Our target was 4-hydroxybenzoyl-CoA thioesterase from Bacillales, possibly one domain of it, and the binder was a nanobody of 118 residues, numbered straight along the chain.

Target sequence: MVVEYSFRVKWGNTDAAGIVFYPNFYKWMDEATHEYFTAIAFPSSTLFVEQQVGTPLLEANCQFKSPLFFEDQVTVRSVVVELHQKVFKISHTFLRNEKLIAEGFEIRAWTSFKEKPKAYPIPDQVREKMMPKETLNR

Starting nanobody, our first working design: EVQLVESGGGLVQPGGSLRLSCAASDYLDSNTVMGWYRQAPGKGREFVAAINYGGITNYADSVKGRFTISRDNSKNTVYLQMNSLRAEDTAVYYCAAFDLSGGFYSYWGQGTQVTVSS

Modelled complex:
């Protein structure tokens, strides 16, 4: 499933050179992941309150292709590209007017916080929303 | 860094009530879930109740119908109303805040003692 998150670059996202300061891409990838979970019907705060489950970050990477400036309109396209037993990789593509600005990924674990944090298998209903099984037709 | 301060613990008879409060030192945004945990002597810390920014709540089965969690976002404070207290509720009660951003970092208070004894 592909999920889009759109925003406008704010003054506070830019540095003294007028260019977006790079940690903001990581902030936006995190926000895009929460939008992804909302879109698949598992809003992060509800998931945490009802099940004491979260998706802590294990790894993040971003490659910067073009600068962003104040008031740029940005769309982040997010899709789960790897789905393992307890861990998933979500890809984020940053676009401005269909131009590639940056691309990155996050690796996150399905983790219980009922006690000491511990990774658990991703439930089937969540897995199916992320990467539906293909049904072969004749 | 968020500092959490619990208050309202004490000694109470079985069937009695207490109200715990947890004040946060800094603003808690919509990515923060607040909760109460407890730890009895010689036991692990266990979940009691949680509430998100929008007011969605959940409770451990052992306290459902007796305990109520609430929050006042304007005061950065969360409450636990504990009714119909039992000896089994005797524990140190910890307030917790869970930041759902990035690494899911948690903040914990120092705890407040609740003792249910005749």
């Amino acid at each position: 499933m592909v999920v889009e998150y759109s925003f406008r670059v704010k003054w506070g996202n830019t540095d003294a050179a007028g260019i977006v300061f790079y940690p903001n891409f990581y902030k936006w990838m995190d926000e895009a992941t929460h939008e992804y979970f909302t879109a698949i019907a598992f809003p992060s705060s509800t998931l945490f309150v009802e099940q004491q489950v979260g998706t802590p970050l294990l790894e993040a990477n971003c490659q910067f292709k073009s600068p962003l400036f104040f008031e740029d309109q940005v769309t982040v396209r997010s899709v789960v590209v790897e789905l393992h037993q307890k861990v998933f990789k979500i890809s984020h593509t940053f676009l401005r007017n269909e131009k590639l600005i940056a691309e990155g990924f996050e690796i996150r674990a399905w983790t219980s916080f009922k006690e000491k944090p511990k990774a658990y298998p991703i439930p089937d209903q969540v897995r199916e929303k992320m990467m539906p099984k293909e049904t072969l037709n004749r | 860094e968020v500092q959490l301060v619990e208050s309202g613990g004490g000694l109470v008879q079985p069937g009695g009530s207490l109200r715990l409060s947890c004040a946060a030192s800094d603003y808690l945004d919509s990515n923060t879930v607040m909760g109460w945990y407890r730890q009895a002597p010689g036991k692990g810390r266990e979940f009691v109740a949680a509430i998100n920014y929008g007011g969605i709540t959940n409770y451990a089965d052992s306290v459902k119908g007796r305990f109520t969690i609430s929050r006042d976002n304007s005061k950065n404070t969360v409450y636990l109303q504990m009714n119909s207290l039992r000896a089994e509720d005797t524990a140190v009660y910890y307030c917790a805040a869970f930041d759902l951003s990035g690494g899911f970092y948690s903040y914990w208070g120092q705890g407040t003692q609740v003792t249910v004894s005749s």

Every structure and every verdict on binding in this talk was computed; nobody has measured an affinity, so whether any of these designs really binds is unknown.

## Val33Tyr

The first mutant carried a single replacement in CDR1, Val33Tyr. The short version: likely much worse binding. The working design stayed as it was.

In that design, the binder's Val33 sat against Ser45, Phe48 and Val49 on a target helix. With tyrosine there, the model gave no pose we could trust, so there were no new contacts to read. Tyrosine is much larger than valine and carries a polar hydroxyl, and our inference was that this small, largely greasy site had no room for it.

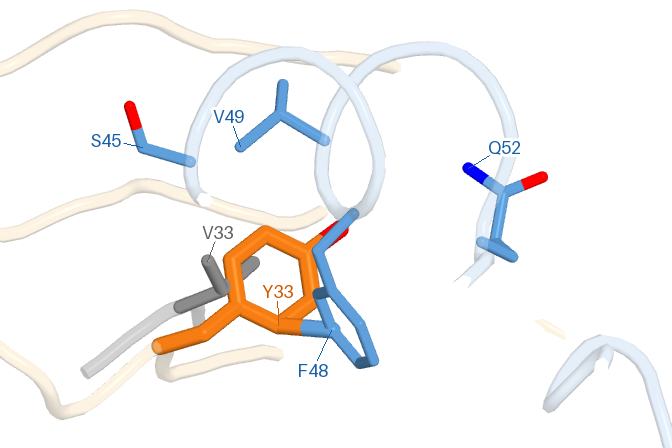
Close-up of Val33Tyr, with the old side chain in gray, the new one in orange, and the target's Ser45, Phe48, Val49 and Gln52 in blue. Throughout, dashed lines are the polar contacts of just the one model drawn; some don't hold up in repeat predictions, and the text doesn't count them.

## Asn52Ser + Ser101Asp + Gly102Asn

Next came three replacements together: Asn52Ser in CDR2, with Ser101Asp and Gly102Asn in CDR3. The triple substitution was predicted to reduce affinity for the target, and by a large margin. It was set aside.

Before the change, the binder's Asn52 hydrogen-bonded to the target's Ser45 and also lay against Val49. Ser101 made only slight contact with the target's Asp30 and His34. Gly102 used its backbone to hydrogen-bond with Asp30 and with the backbone of Leu57. The mutant's interface could not be modelled with confidence. One possible factor was charge, since Ser101Asp put a negative side chain near the target's own Asp30, but with three changes at once none could be singled out.

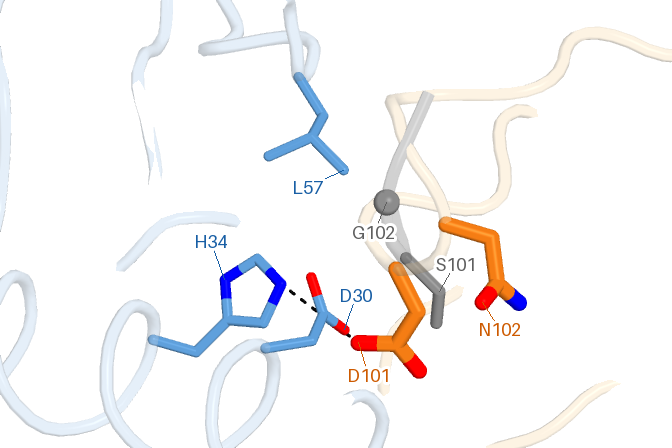
Close-up of Gly102Asn and Ser101Asp, with the target's Asp30, His34 and Leu57.

## Asn31Tyr

The third mutant had one replacement in CDR1, Asn31Tyr. This variant looked like a better binder than the running best, according to the prediction, and it became the new working design.

The binder's Asn31 had made no steady contact with the target. Tyr31 rested against the target's His34. The likely reason is simple: a large aromatic side chain offered a surface for His34 where the smaller asparagine had offered none.

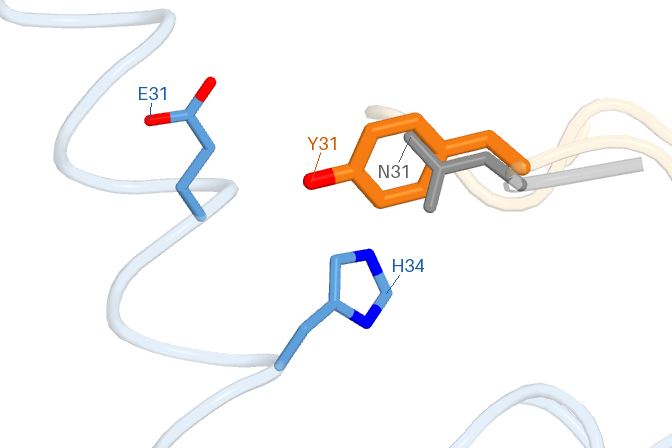
Close-up of Asn31Tyr, with the target's Glu31 and His34.

## Leu100Ile

With Tyr31 in place, the next replacement was Leu100Ile, in CDR3. Its effect was predicted to be unfavorable for binding, a plain step down, and the working design was kept.

Leu100 of the binder lay against the target's Ser44, Ser45 and Phe48, while its backbone hydrogen-bonded to His34. Ile100 was modelled with exactly the same set of contacts. Leucine and isoleucine have the same atoms in a different branching pattern, so a poorer fit is conceivable, but the contacts themselves don't explain the drop.

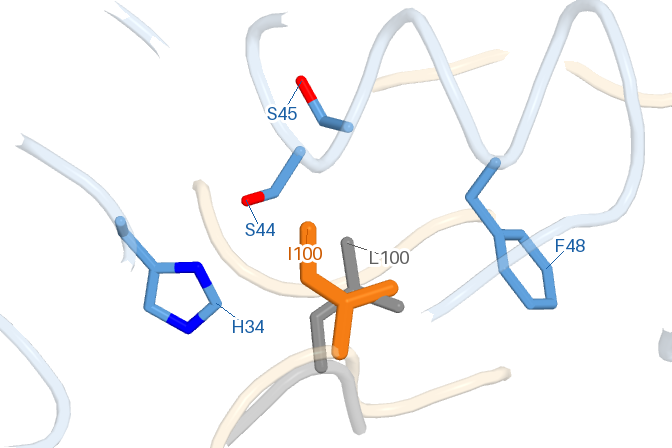
Close-up of Leu100Ile, with the target's His34, Ser44, Ser45 and Phe48.

## Ala50Val + Gly102Asp + Gly103Tyr

This mutant combined Ala50Val in CDR2 with Gly102Asp and Gly103Tyr in CDR3. Per the model, the combination probably lowered affinity for the target, and lowered it a lot. Nothing was carried forward.

Ala50 had only brushed the target's Val49, and Gly103 had only grazed Pro56 and Leu57. Gly102 was the busier residue, with its backbone hydrogen bonds to the target's Asp30 and Leu57. No reliable pose came back for the triple mutant. An aspartate at 102 would place negative charge near the negative Asp30, a plausible cost, though the other two changes could have contributed as well.

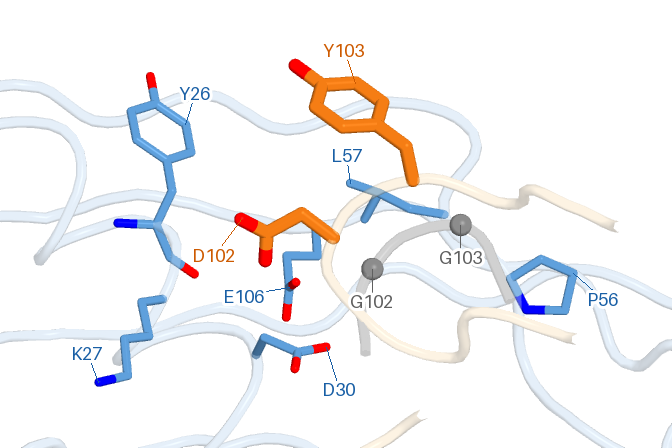
Close-up of Gly102Asp and Gly103Tyr, with the target's Tyr26, Lys27, Asp30, Pro56, Leu57 and Glu106.

## Phe104Trp

Then a single replacement near the end of CDR3, Phe104Trp. The short version: likely worse binding, though not drastically so. Phe104 stayed in the working design.

The binder's Phe104 was in contact with five target residues: Phe48, Gly54, Thr55, Pro56 and Phe113. Trp104 kept all five. What disappeared was next door, where the binder's Gly102 no longer formed its backbone hydrogen bond with Leu57. We inferred that the bulkier tryptophan had disturbed the neighbouring loop.

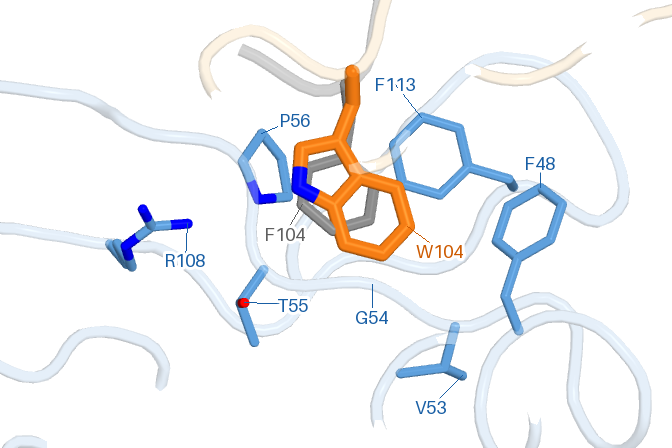
Close-up of Phe104Trp, with the target's Phe48, Val53, Gly54, Thr55, Pro56, Arg108 and Phe113.

## Tyr31Asn + Ser101Gly + Phe104Leu

Here Tyr31Asn returned CDR1 to its starting residue, alongside Ser101Gly and Phe104Leu in CDR3. The triple substitution was predicted to reduce affinity strongly, and the working design did not change.

It gave up Tyr31, which had rested on the target's His34, and replaced the Phe104 ring with a smaller, non-aromatic side chain. Ser101 had touched Asp30 and His34 only lightly. The model could not settle on an interface. Losing two aromatic contact residues together is a reasonable explanation, but the trial can't apportion the damage among the three changes.

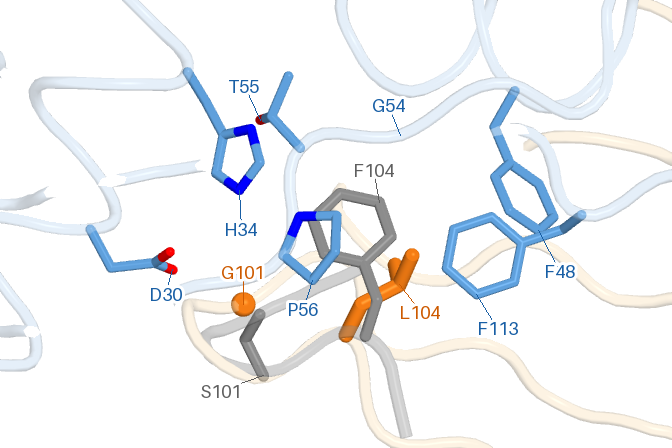
Close-up of Phe104Leu and Ser101Gly, with the target's Asp30, His34, Phe48, Gly54, Thr55, Pro56 and Phe113.

## Gly102Asn

Now Gly102Asn again, this time alone. The variant looked like a much worse binder than the running best, by prediction, and it was dropped.

This isolated what the earlier triple mutant could not: asparagine at 102 was enough by itself for a large predicted loss. The glycine's backbone had been hydrogen-bonded to the target's Asp30 and Leu57, and with asparagine no dependable pose remained. Glycine has no side chain, so our inference was that there was little space for one here.

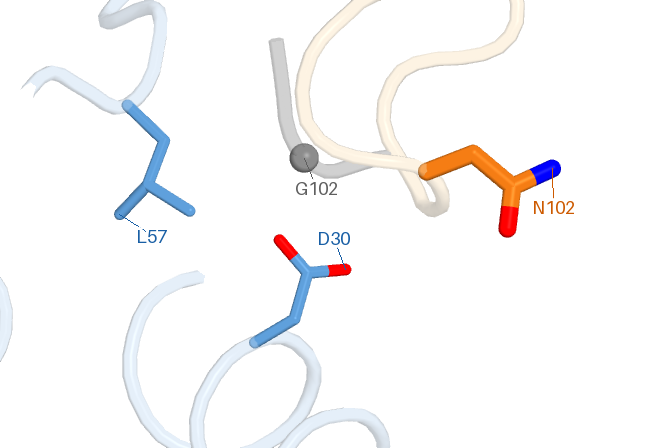
Close-up of Gly102Asn, with the target's Asp30 and Leu57.

## Tyr31Lys + Leu100Phe + Phe104Tyr

Three replacements followed: Tyr31Lys in CDR1, and Leu100Phe and Phe104Tyr in CDR3. The predicted effect was unfavorable for binding, to a moderate degree, so all three were left behind.

On paper the contacts looked rich. Lys31 formed a salt bridge with the target's Asp30, in place of Tyr31's contact with His34. Phe100 kept every contact that Leu100 had made. Tyr104 kept those of Phe104 and added hydrogen bonds to Thr55, including its backbone. Yet the ranking fell, and the contact list doesn't say why. Added polar contacts do not guarantee a better prediction.

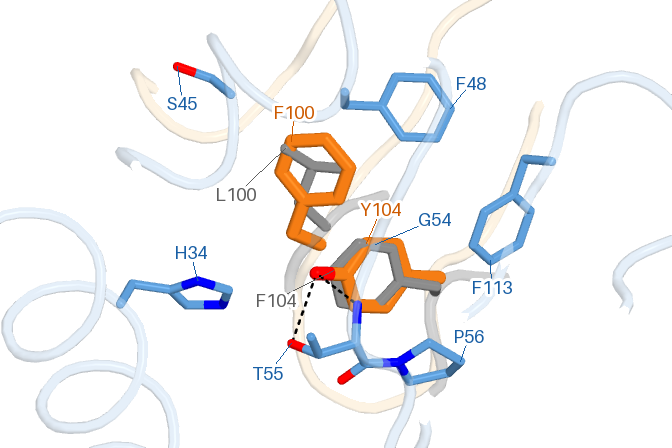
Close-up of Phe104Tyr and Leu100Phe, with the target's His34, Ser45, Phe48, Gly54, Thr55, Pro56 and Phe113.

## Tyr31Val + Thr57His + Leu100Ser

This mutant joined Tyr31Val in CDR1, Thr57His in CDR2 and Leu100Ser in CDR3. Per the model, it probably lowered affinity for the target by a wide margin. The working design held.

Tyr31 had lain on the target's His34, and Leu100 on Ser44, Ser45 and Phe48. Thr57 had scarcely met Val49. Once more the predicted interface was too uncertain to interpret. Serine is small and polar, so it would be a poor stand-in for leucine beside Phe48; that may be part of the story, with the other two replacements still in play.

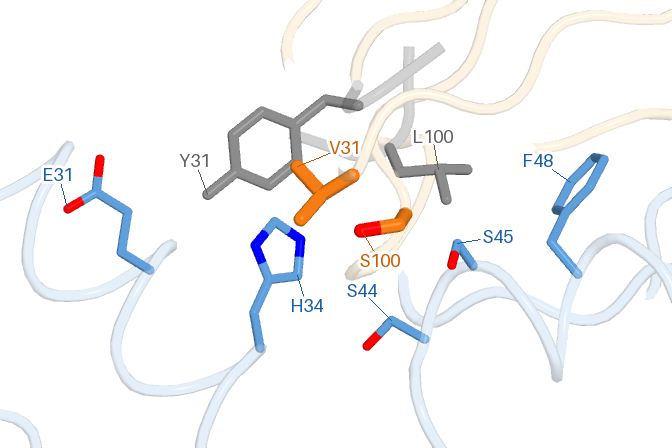
Close-up of Leu100Ser and Tyr31Val, with the target's Glu31, His34, Ser44, Ser45 and Phe48.

## Leu100Pro

Position 100 came back on its own, as Leu100Pro. The short version: likely much worse binding, and no change to the working design.

Leu100 had served in two ways, with its side chain against the target's Ser44, Ser45 and Phe48 and its backbone hydrogen-bonded to His34. The proline mutant yielded no trustworthy pose. Proline's ring restricts the backbone, which probably suited this position badly.

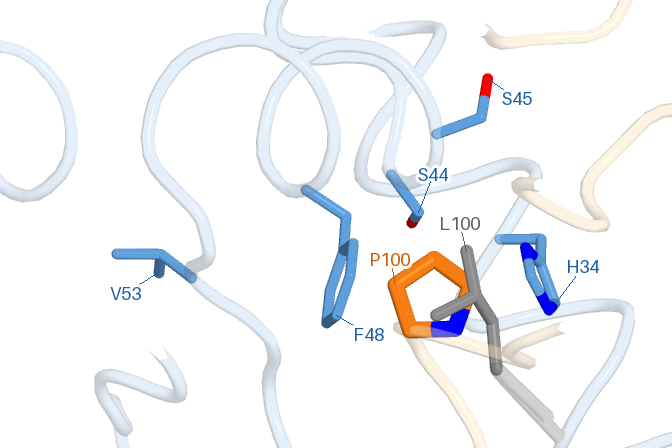
Close-up of Leu100Pro, with the target's His34, Ser44, Ser45, Phe48 and Val53.

## Val33Ile

Back in CDR1, the replacement was Val33Ile, a far gentler change than the tyrosine we began with. Even so, the substitution was predicted to reduce affinity for the target sharply, and Val33 was retained.

Valine had been in contact with the target's Ser45, Phe48 and Val49. Isoleucine is just as greasy and only one carbon larger, yet the model lost confidence in the interface. Together with the tyrosine result, this suggested a tight limit on size at position 33.

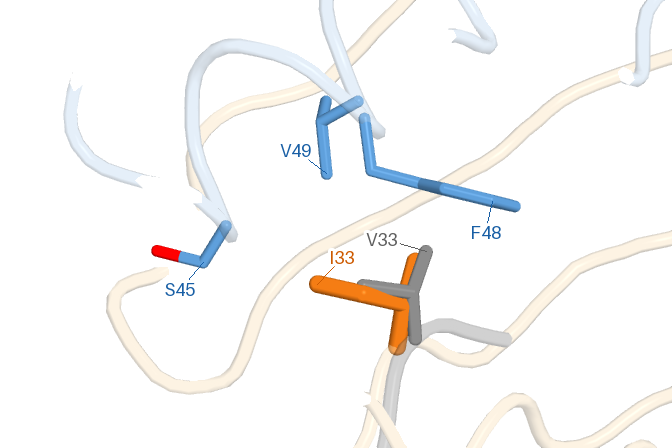
Close-up of Val33Ile, with the target's Ser45, Phe48 and Val49.

## Tyr31Met + Gly102Ala + Gly103His

The next mutant brought together Tyr31Met in CDR1 and Gly102Ala plus Gly103His in CDR3. The variant looked like a much worse binder than the running best, on the model's evidence, and was not kept.

It removed the aromatic ring that had faced the target's His34, and it altered Gly102, whose backbone bonded to Asp30 and Leu57. Gly103 had made only passing contact with Pro56 and Leu57. No firm pose emerged. Even alanine adds a side chain where glycine has none, which may have mattered, but the three effects can't be separated.

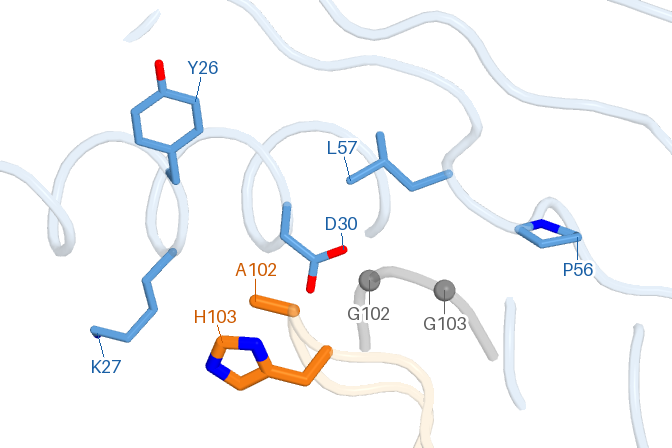
Close-up of Gly102Ala and Gly103His, the variant laid onto the earlier design's pose, with the target's Tyr26, Lys27, Asp30, Pro56 and Leu57.

## Ala50Leu

A single replacement in CDR2 followed, Ala50Leu. Its predicted effect was favorable for binding, a plain improvement, and Leu50 joined Tyr31 in the working design.

Ala50 had only skimmed the target's Val49. Leu50 reached Phe48, Val49 and Gln52. Elsewhere, the binder's Tyr31 picked up contact with the target's Glu31, and Ile56 with Thr46. The probable reason is that a larger greasy side chain covered more of the greasy surface formed by Phe48 and Val49.

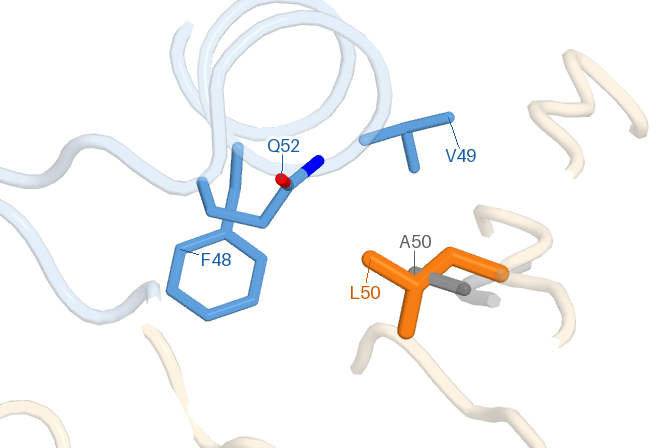
Close-up of Ala50Leu, with the target's Phe48, Val49 and Gln52.

## Asn52Ser + Gly54Asp + Gly103Leu

This mutant paired Asn52Ser and Gly54Asp in CDR2 with Gly103Leu in CDR3. Per the model, it probably boosted affinity for the target, a plain gain, and all three replacements were carried forward.

The contacts were mixed. Ser52 gave up Asn52's hydrogen bond to the target's Ser45 and kept only light contact there and with Val49. Asp54, like Gly54 before it, made no steady contact. Leu103 settled against the target's Leu57, a natural match of two greasy side chains. The binder's Ile56 gained contact with Val49, while Tyr31 lost Glu31 and Val33 lost Ser45. Leu103 is an appealing explanation, but no mutant tested it alone.

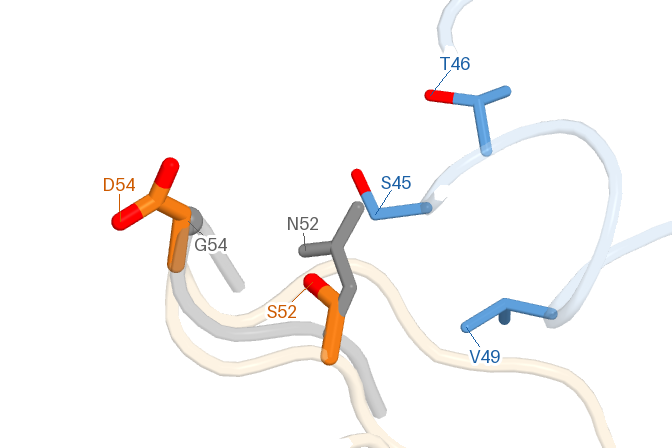
Close-up of Asn52Ser and Gly54Asp, with the target's Ser45, Thr46 and Val49.

## Where the design ended up

That mutant was the best of the series. It differed from the start by Asn31Tyr, Ala50Leu, Asn52Ser, Gly54Asp and Gly103Leu, and was predicted to bind far better than the starting nanobody, with a confidently modelled interface.

Final sequence: EVQLVESGGGLVQPGGSLRLSCAASDYLDSYTVMGWYRQAPGKGREFVALISYDGITNYADSVKGRFTISRDNSKNTVYLQMNSLRAEDTAVYYCAAFDLSGLFYSYWGQGTQVTVSS

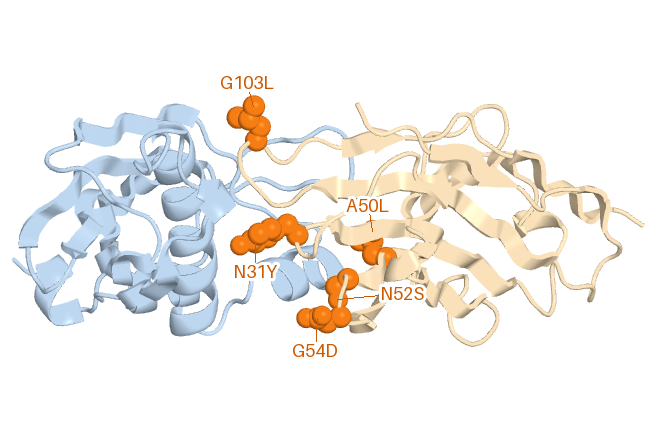
The whole final complex, with the target in pale blue, the binder in pale orange, and the side chains that differ from the start as orange spheres.

## What this target wants from a binder

The predictions favored a greasy binder face against the target helix bearing Phe48 and Val49. Position 50 did well with leucine. Position 33 favored valine, and both larger residues tried there were predicted to be much worse. At position 100, leucine outranked isoleucine and, by a wider margin, proline; phenylalanine and serine appeared only in losing combinations.

Phe104 was the preferred aromatic among the loops around Gly54 to Pro56 and Phe113. Tryptophan alone was predicted to be worse, while leucine and tyrosine were never tested alone. Tyrosine at 31 beat asparagine beside His34, and no mixture that replaced it did better.

Position 102 favored glycine, whose backbone met Asp30 and Leu57. Asparagine alone was heavily penalized, and aspartate and alanine fared badly in company. Next door, leucine at 103 looked promising against Leu57, though its share of the gain is unproven, as are those of Ser52 and Asp54.

So the predictions favor filling shallow contacts with greasy side chains, as at 50, while avoiding extra bulk at 33 and any side chain at 102. They also caution against judging a mutant by its contacts alone: several kept or even added contacts and still ranked lower.